Side-chain swaps in a minibinder against diadenosine tetraphosphate hydrolase

The starting design is a 65-residue minibinder, modelled with two strands, neighbouring loops and the end of its first helix against the target, diadenosine tetraphosphate hydrolase. All structures and binding effects described here are computed, not measured.

Target sequence: MESKRRVVINFKDITYLKEGTVRQKEAHKVLLELNLFELLKNFNPILVGTIPINIDVESSDLDIICQSENHEDIVKVVREKYGKLPGFEVKTIPSYKNLKTTIITLEYKIFPIEIFVQNKLPEEQDSYLHMLVEYQVLLKEGEVFRSKIIALKQQGLKTEPAFAKLLNLEGNPYEALLTYGLQKGYIS

Starting binder: MTKEEFLKKVDELYEQDGTKLSFYAEKPDGEVNVWFYFDPGDSYSSKEELKEAVEKNAKMFDEVQ

This is the structural model for those sequences.
């Protein structure tokens, strides 16, 4: 017997985590304790990855994507507040896919936290688009499909290849999943 | 691509992407196809975990279909 839940999640707002799994609730608590989304409010923060859509398999990071034209603005804000936390590190890649990219890492309680910065709207970044497609597939296919994704990931596949395999998509899974999402109307 | 090309590309991309480097390899018709991706949302938990994934996929180049 299959039951579909009607879930309207605004991923730009972390409040959906309060109603989620134990791990999603703990993620919400951590993000609030750090006041992280408020600190990052001028940089269009979005929590992405496997925890928001409940397909994490082991110790997963909290991954936050941001936009900033001048990366030193966001680095200064984060370093000033959290520069003494364990694992604090800043790495800048001068050109990744033709965009300057800065990754800020830190650790808080059970979570490694990563903040990914480009001068690109987070809503247009591949990690967000992949998450939207994956979320919609999970809603449409149901819990048996979710369990199969988790099993494939436990066997060593990354998320996009696992989805592409179960959906019988050909070619580059990272591109194929986006094309699939466009065709289904999950993304635009 | 060859095994040596794959391993060299992993080394180059790891220097930029770290454990956020993702890839997928398959051998549908005796030819290894590999795609590389930077994935901030689905990373390896350590350099060791990524090395294990690289070694597992590298064995594909040595197999006779």
């Amino acid at each position: 017997m299959e039951s579909k839940r009607r879930v309207v999640i605004n991923f730009k707002d972390i409040t959906y985590l309060k109603e989620g799994t134990v791990r999603q609730k703990e993620a919400h608590k951590v993000l609030l304790e750090l006041n992280l989304f408020e600190l990052l409010k001028n940089f269009n923060p979005i929590l992405v990855g496997t925890i928001p859509i409940n397909i994490d398999v082991e110790s997963s990071d909290l991954d936050i994507i941001c936009q900033s034209e001048n990366h030193e603005d966001i680095v200064k804000v984060v370093r000033e507040k959290y520069g003494k936390l364990p694992g604090f590190e800043v790495k800048t890649i001068p050109s990744y896919k033709n965009l300057k990219t800065t990754i800020i890492t830190l650790e808080y309680k059970i979570f490694p936290i990563e903040i990914f910065v480009q001068n690109k709207l987070p809503e247009e970044q591949d990690s967000y688009l992949h998450m939207l497609v994956e979320y919609q597939v999970l809603l449409k296919e149901g819990e048996v499909f979710r369990s199969k994704i988790i099993a494939l990931k436990q066997q060593g596949l990354k998320t996009e290849p696992a989805f592409a395999k179960l959906l019988n998509l050909e070619g580059n899974p990272y591109e194929a999943l986006l094309t699939y999402g466009l065709q289904k109307g999950y993304i635009s | 691509m060859t095994k040596e090309e794959f391993l060299k590309k992993v080394d180059e991309l790891y220097e930029q992407d770290g454990t956020k480097l993702s890839f997928y390899a398959e051998k549908p018709d005796g030819e290894v196809n590999v795609w590389f991706y930077f994935d901030p949302g689905d990373s390896y938990s350590s350099k060791e975990e990524l090395k294990e994934a690289v070694e597992k996929n590298a064995k594909m180049f040595d197999e006779v279909q």

From the binder's strands, Tyr24 and Trp35 rest around target Pro173, while Tyr37 lies against target Asp126, His130 and Tyr174. In the following binder loop, Phe38 and Pro40 meet target Phe116, and Asp42 forms a salt bridge with target Lys153. Binder Lys20 pairs with target Glu114. Each round makes one swap in the running best and is judged against it.

1. Serine in place of binder Asp42 is predicted to weaken binding. Besides pairing with target Lys153, this loop aspartate hydrogen-bonds to target Lys158 and Thr159. The variant has no reliable pose, but a short, neutral serine probably cannot sustain that network. The starting design remains the running best.

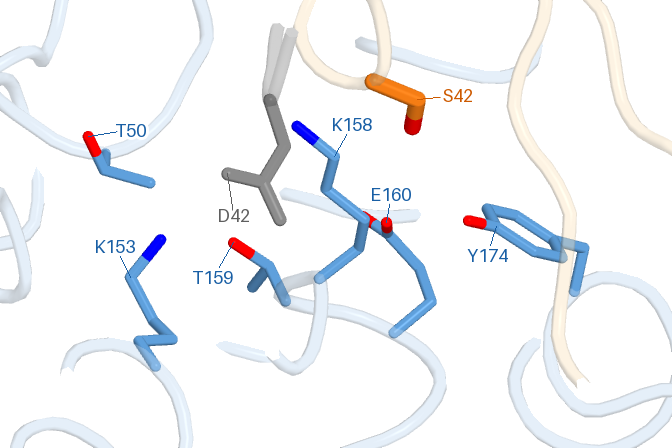
Serine in place of binder Asp42, with the old side chain gray, the new one orange, and target residues including Lys153, Lys158 and Thr159 blue. Here and below, any dashes link polar atoms that lie close in one sampled model; the text goes by what most predictions agree on, which may be fewer bonds.

2. With alanine in place of binder Asp17, computed binding goes up sharply. The aspartate, on the first helix, lies against target Tyr96, whereas alanine only grazes target Lys91 and Ile93. Nearby, binder Asp39 gains hydrogen bonds to target Tyr96, and binder Phe38 leaves target Ile103 and Phe116. A plausible reason for the gain is that a carboxylate no longer has to shed water beside a largely nonpolar surface. Ala17 is carried forward.

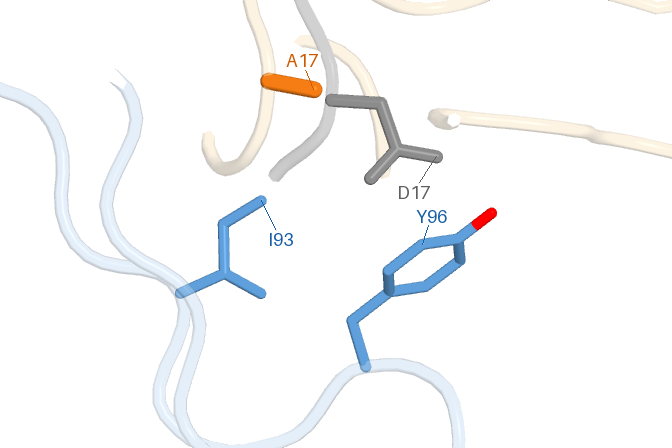
Alanine in place of binder Asp17, with target Ile93 and Tyr96.

3. Lysine in place of binder Gly41 underperforms in silico. The loop glycine sits lightly by target Gly49, Thr50 and Asp63. Lysine presses on target Gly49 and forms a salt bridge with target Glu160, but binder Tyr37 loses its hold on target His130. The new charge pair apparently does not repay the disturbance of fitting a long side chain here.

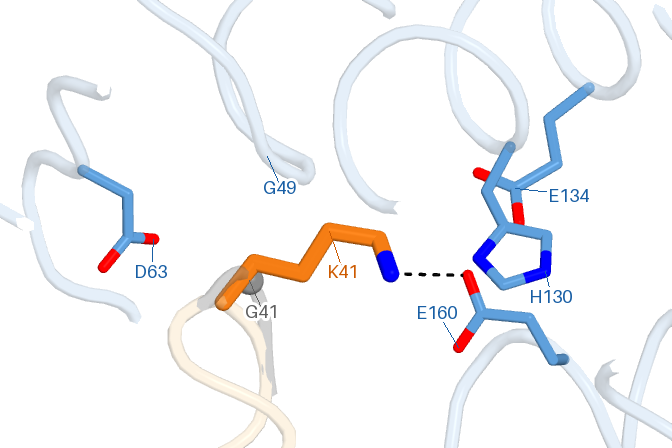
Lysine in place of binder Gly41, with target Gly49, Asp63 and Glu160.

4. Leucine in place of binder Ala17 is predicted to be neutral. It reaches target Ile93 more fully, and binder Phe38 regains target Ile103 and Phe116, while binder Asp39 loses its hydrogen bonds to target Tyr96. These changes may cancel, and alanine stays.

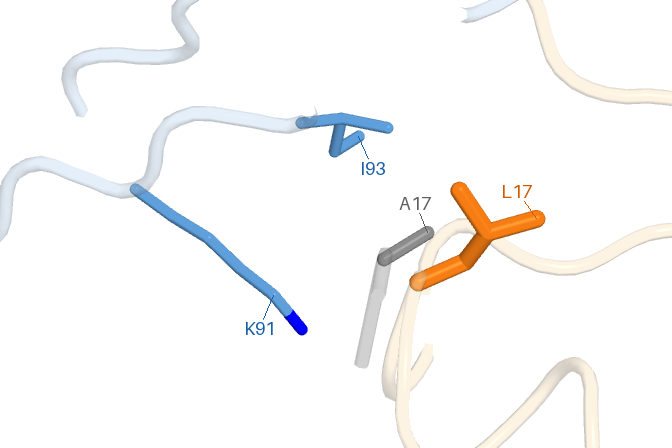
Leucine in place of binder Ala17, with target Lys91 and Ile93.

5. Leucine in place of binder Tyr24 sends computed binding down. From the first strand, tyrosine spans a nonpolar patch made of target Leu157, Pro161 and Pro173. Leucine misses Pro173, the pose shifts, and binder Trp35 loses target Gly171 and Asn172. Flat aromatic rings stack well on prolines, which a branched side chain may imitate poorly.

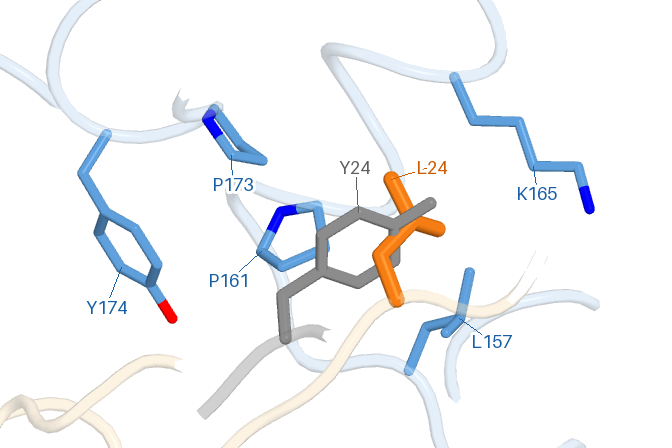
Leucine in place of binder Tyr24, with target Leu157, Pro161 and Pro173.

6. Methionine in place of binder Tyr24 is predicted to be strongly deleterious. No dependable pose emerges, so its contacts cannot be compared with those of the ring. The result suggests that being nonpolar is not enough for this patch.

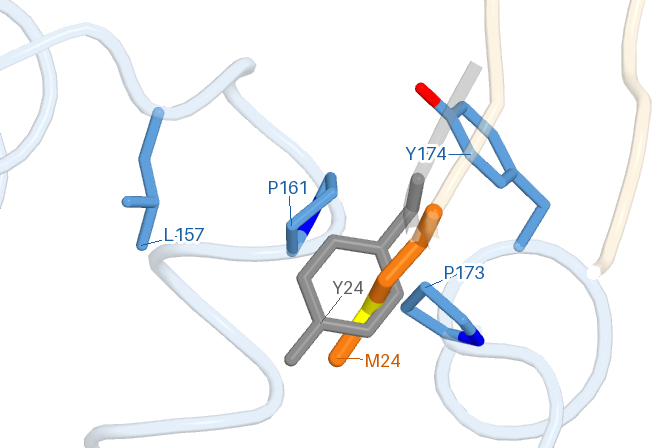
Methionine in place of binder Tyr24, with target Leu157, Pro161 and Pro173.

7. Leucine in place of binder Phe23 is predicted to weaken binding greatly. The phenylalanine only brushes target Tyr174, and leucine makes no consistent target contact, so direct contacts do not explain the loss. Hydrogen bonds rearrange elsewhere, with binder Tyr37 trading target His130 for Lys97. Phe23 may support the binder's own fold and so position its neighbours.

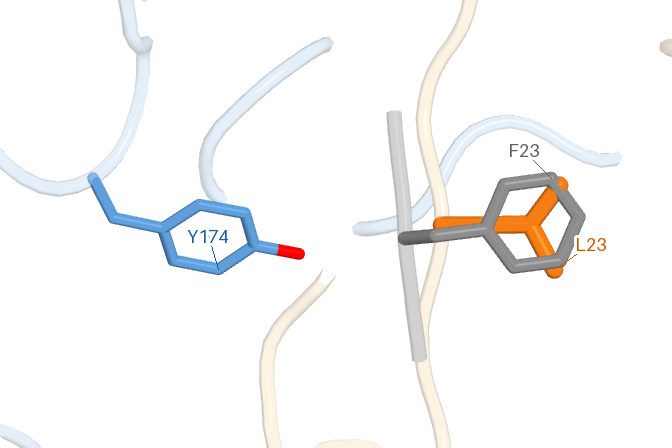
Leucine in place of binder Phe23, with target Tyr174.

8. Tryptophan in place of binder Tyr24 underperforms badly in silico. The larger ring keeps target Pro161 and Pro173 but loses Leu157, and binder Trp35 comes away from target Pro173. Aromatic character alone seems insufficient, perhaps because two bulky indoles cannot share this surface.

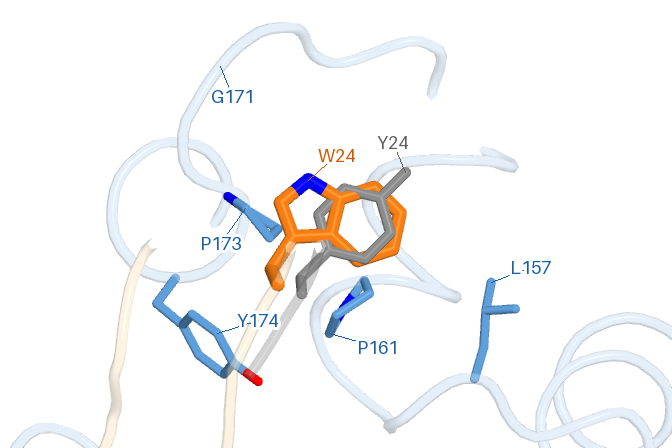
Tryptophan in place of binder Tyr24, with target Leu157, Pro161 and Pro173.

9. With glutamate in place of binder Phe23, computed binding goes down steeply, and the variant cannot be placed on the target with confidence. Since the original ring hardly meets the target, this again hints at a structural role that neither leucine nor a charged residue fills.

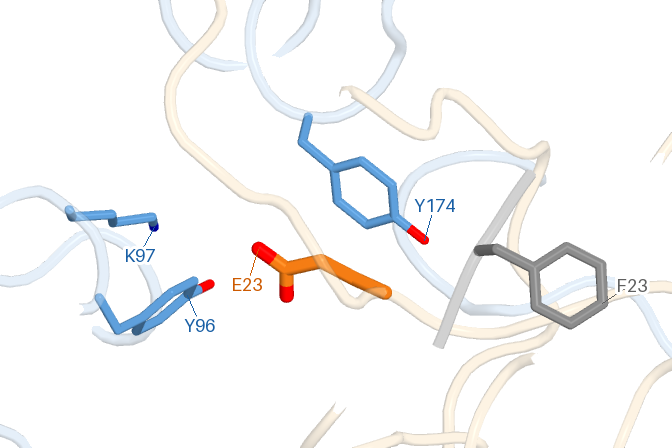
Glutamate in place of binder Phe23, laid onto the earlier design's pose, with target Tyr96, Lys97 and Tyr174.

10. Methionine in place of binder Ala17 leaves computed binding about the same, so alanine is retained. Despite its length, methionine only skims target Ile93, much as alanine does. With alanine, leucine and methionine ranking alike, the gain in round 2 probably comes from removing aspartate. The hydrogen bonds from binder Asp39 to target Tyr96 look dispensable, since both longer residues lose them at no evident cost.

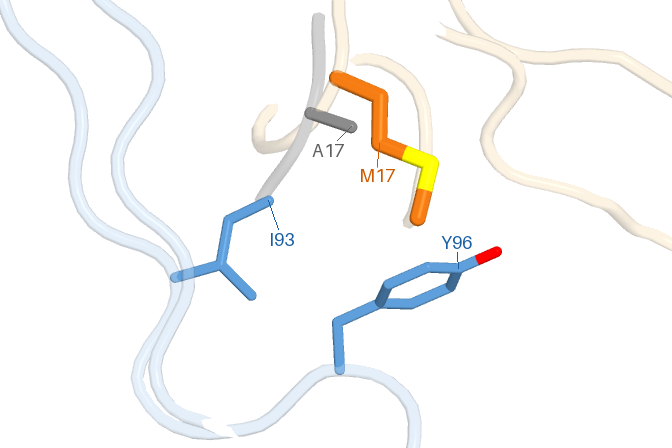
Methionine in place of binder Ala17, with target Ile93 and Tyr96.

11. Histidine in place of binder Pro40 is predicted to be deleterious. Proline nestles among target Asp63, Phe116 and Ser127. Histidine keeps Phe116 and adds a hydrogen bond to target Glu114, but gives up the other contacts. Proline's compact shape and its restraint on the loop backbone are likely worth more than the new bond.

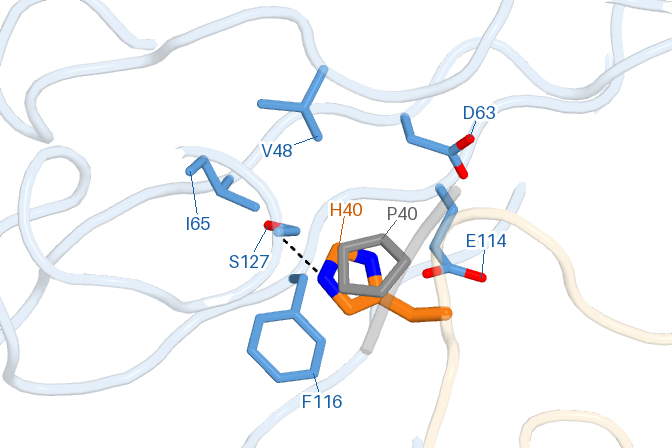
Histidine in place of binder Pro40, with target Asp63, Glu114, Phe116 and Ser127.

12. Valine in place of binder Trp35 brings computed binding far down. From the second strand, the indole covers target Gly171, Asn172 and Pro173. The variant yields no trustworthy pose, and valine is presumably too small to cover that stretch.

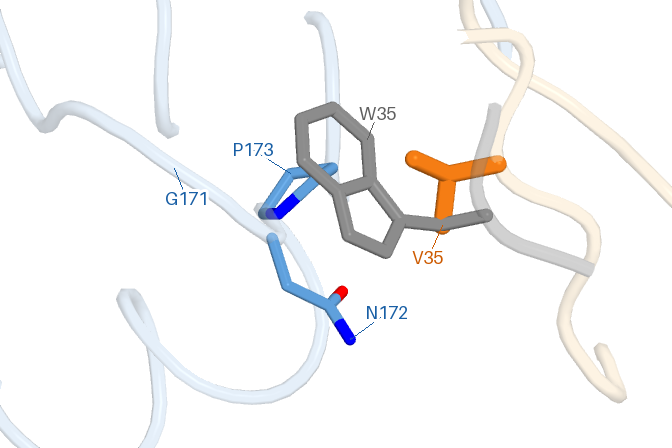
Valine in place of binder Trp35, laid onto the earlier design's pose, with target Gly171, Asn172 and Pro173.

13. Isoleucine in place of binder Phe38 outperforms the running best in silico. Both loop residues lie against target Ile93 and Tyr96 and make a backbone hydrogen bond to the latter, so their own contacts do not explain the gain. Isoleucine may let the loop settle differently: binder Pro40 now reaches target Ile65, and binder Tyr37 meets target Lys97. Meanwhile, binder Asp39 leaves target Tyr96 and sits near target Glu160. Ile38 is kept.

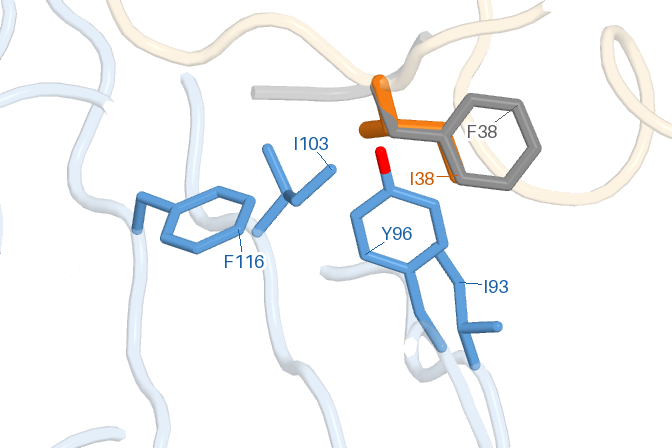
Isoleucine in place of binder Phe38, with target Ile93, Tyr96, Ile103 and Phe116.

14. Glycine in place of binder Asp39 is predicted to strengthen binding. The aspartate holds a negative charge close to target Glu160, while glycine merely grazes target Phe116. Binder Pro40 gains contact with target Val48 and Asp63, and the backbone of binder Gly41 hydrogen-bonds to that same aspartate. Relief of repulsion and a freer backbone could both contribute. Gly39 joins the running best.

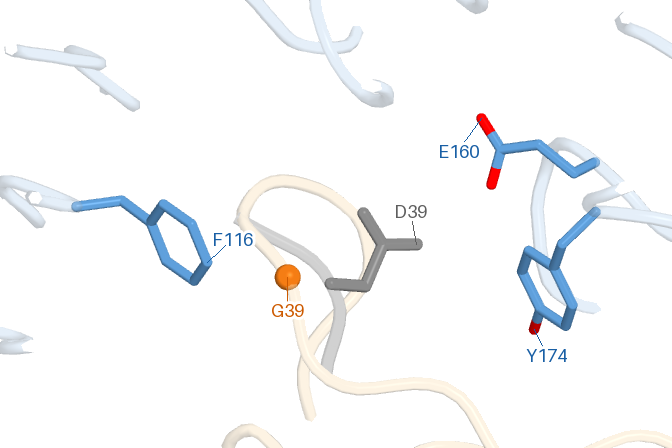
Glycine in place of binder Asp39, with target Phe116, Glu160 and Tyr174.

15. With tyrosine in place of binder Asp42, computed binding goes down by a wide margin. The ring lies against target Glu160 and Tyr174 and hydrogen-bonds to the glutamate, but the salt bridge to target Lys153 and the hydrogen bonds to target Thr159 disappear. Taken with the serine result, this suggests that the site prefers a short, negatively charged side chain.

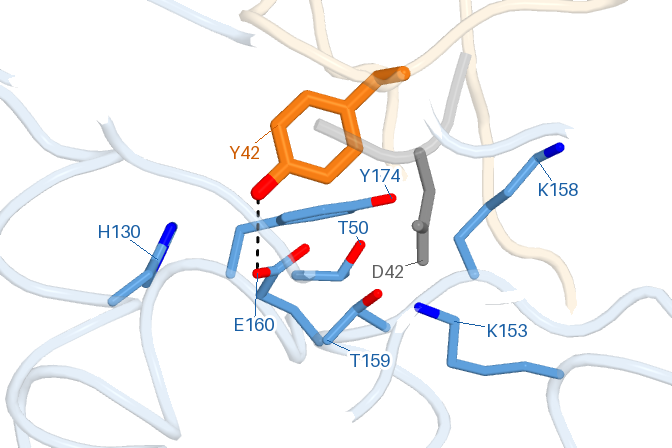
Tyrosine in place of binder Asp42, with target Lys153, Thr159, Glu160 and Tyr174.

16. Leucine in place of binder Tyr24, now alongside Ile38 and Gly39, again underperforms in silico. This time it touches target Pro161 and Pro173 but misses Leu157. In neither setting does leucine span the whole patch, which may be why tyrosine ranks higher.

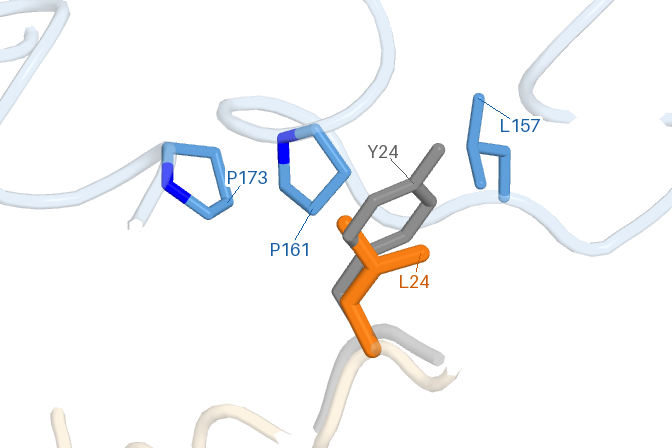
Leucine in place of binder Tyr24, with target Leu157, Pro161 and Pro173.

The best design overall comes from round 14 and carries alanine in place of Asp17, isoleucine in place of Phe38 and glycine in place of Asp39. It far outperforms the starting design in silico, and its interface is predicted with confidence.

Final binder: MTKEEFLKKVDELYEQAGTKLSFYAEKPDGEVNVWFYIGPGDSYSSKEELKEAVEKNAKMFDEVQ

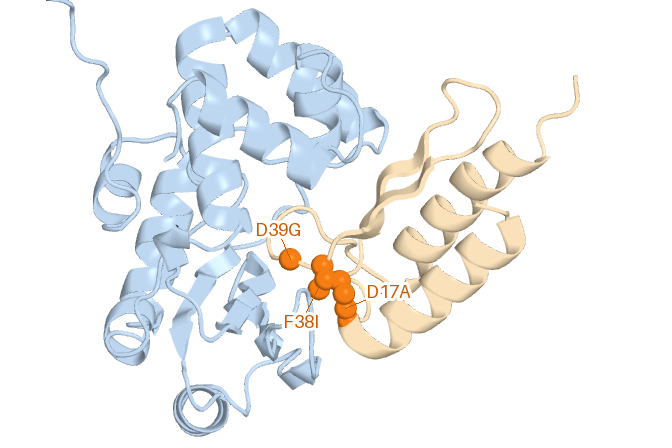
The whole final complex, with the target pale blue, the binder pale orange and the side chains that differ from the start as orange spheres.

Against this target, the predictions favor a binder with Tyr24 spanning target Leu157, Pro161 and Pro173, and a broad Trp35 beside it. They also favor keeping binder Phe23, probably as structural support. In the binder loop, they prefer isoleucine at 38 against target Ile93 and Tyr96, glycines at 39 and 41 around a snug Pro40, and aspartate at 42 to engage target Lys153 and Thr159. Binder position 17 does well with a nonpolar residue, and alanine is enough. Binder Lys20, paired with target Asp61 and Glu114, and binder Tyr37, against target His130 and Tyr174, also carry the modelled interface, though no swap tests them.

The predictions disfavor aspartate at binder positions 17 and 39, replacing the aromatic residues at 23, 24 and 35, and trading a well-fitted loop residue for a larger one that offers a new polar contact.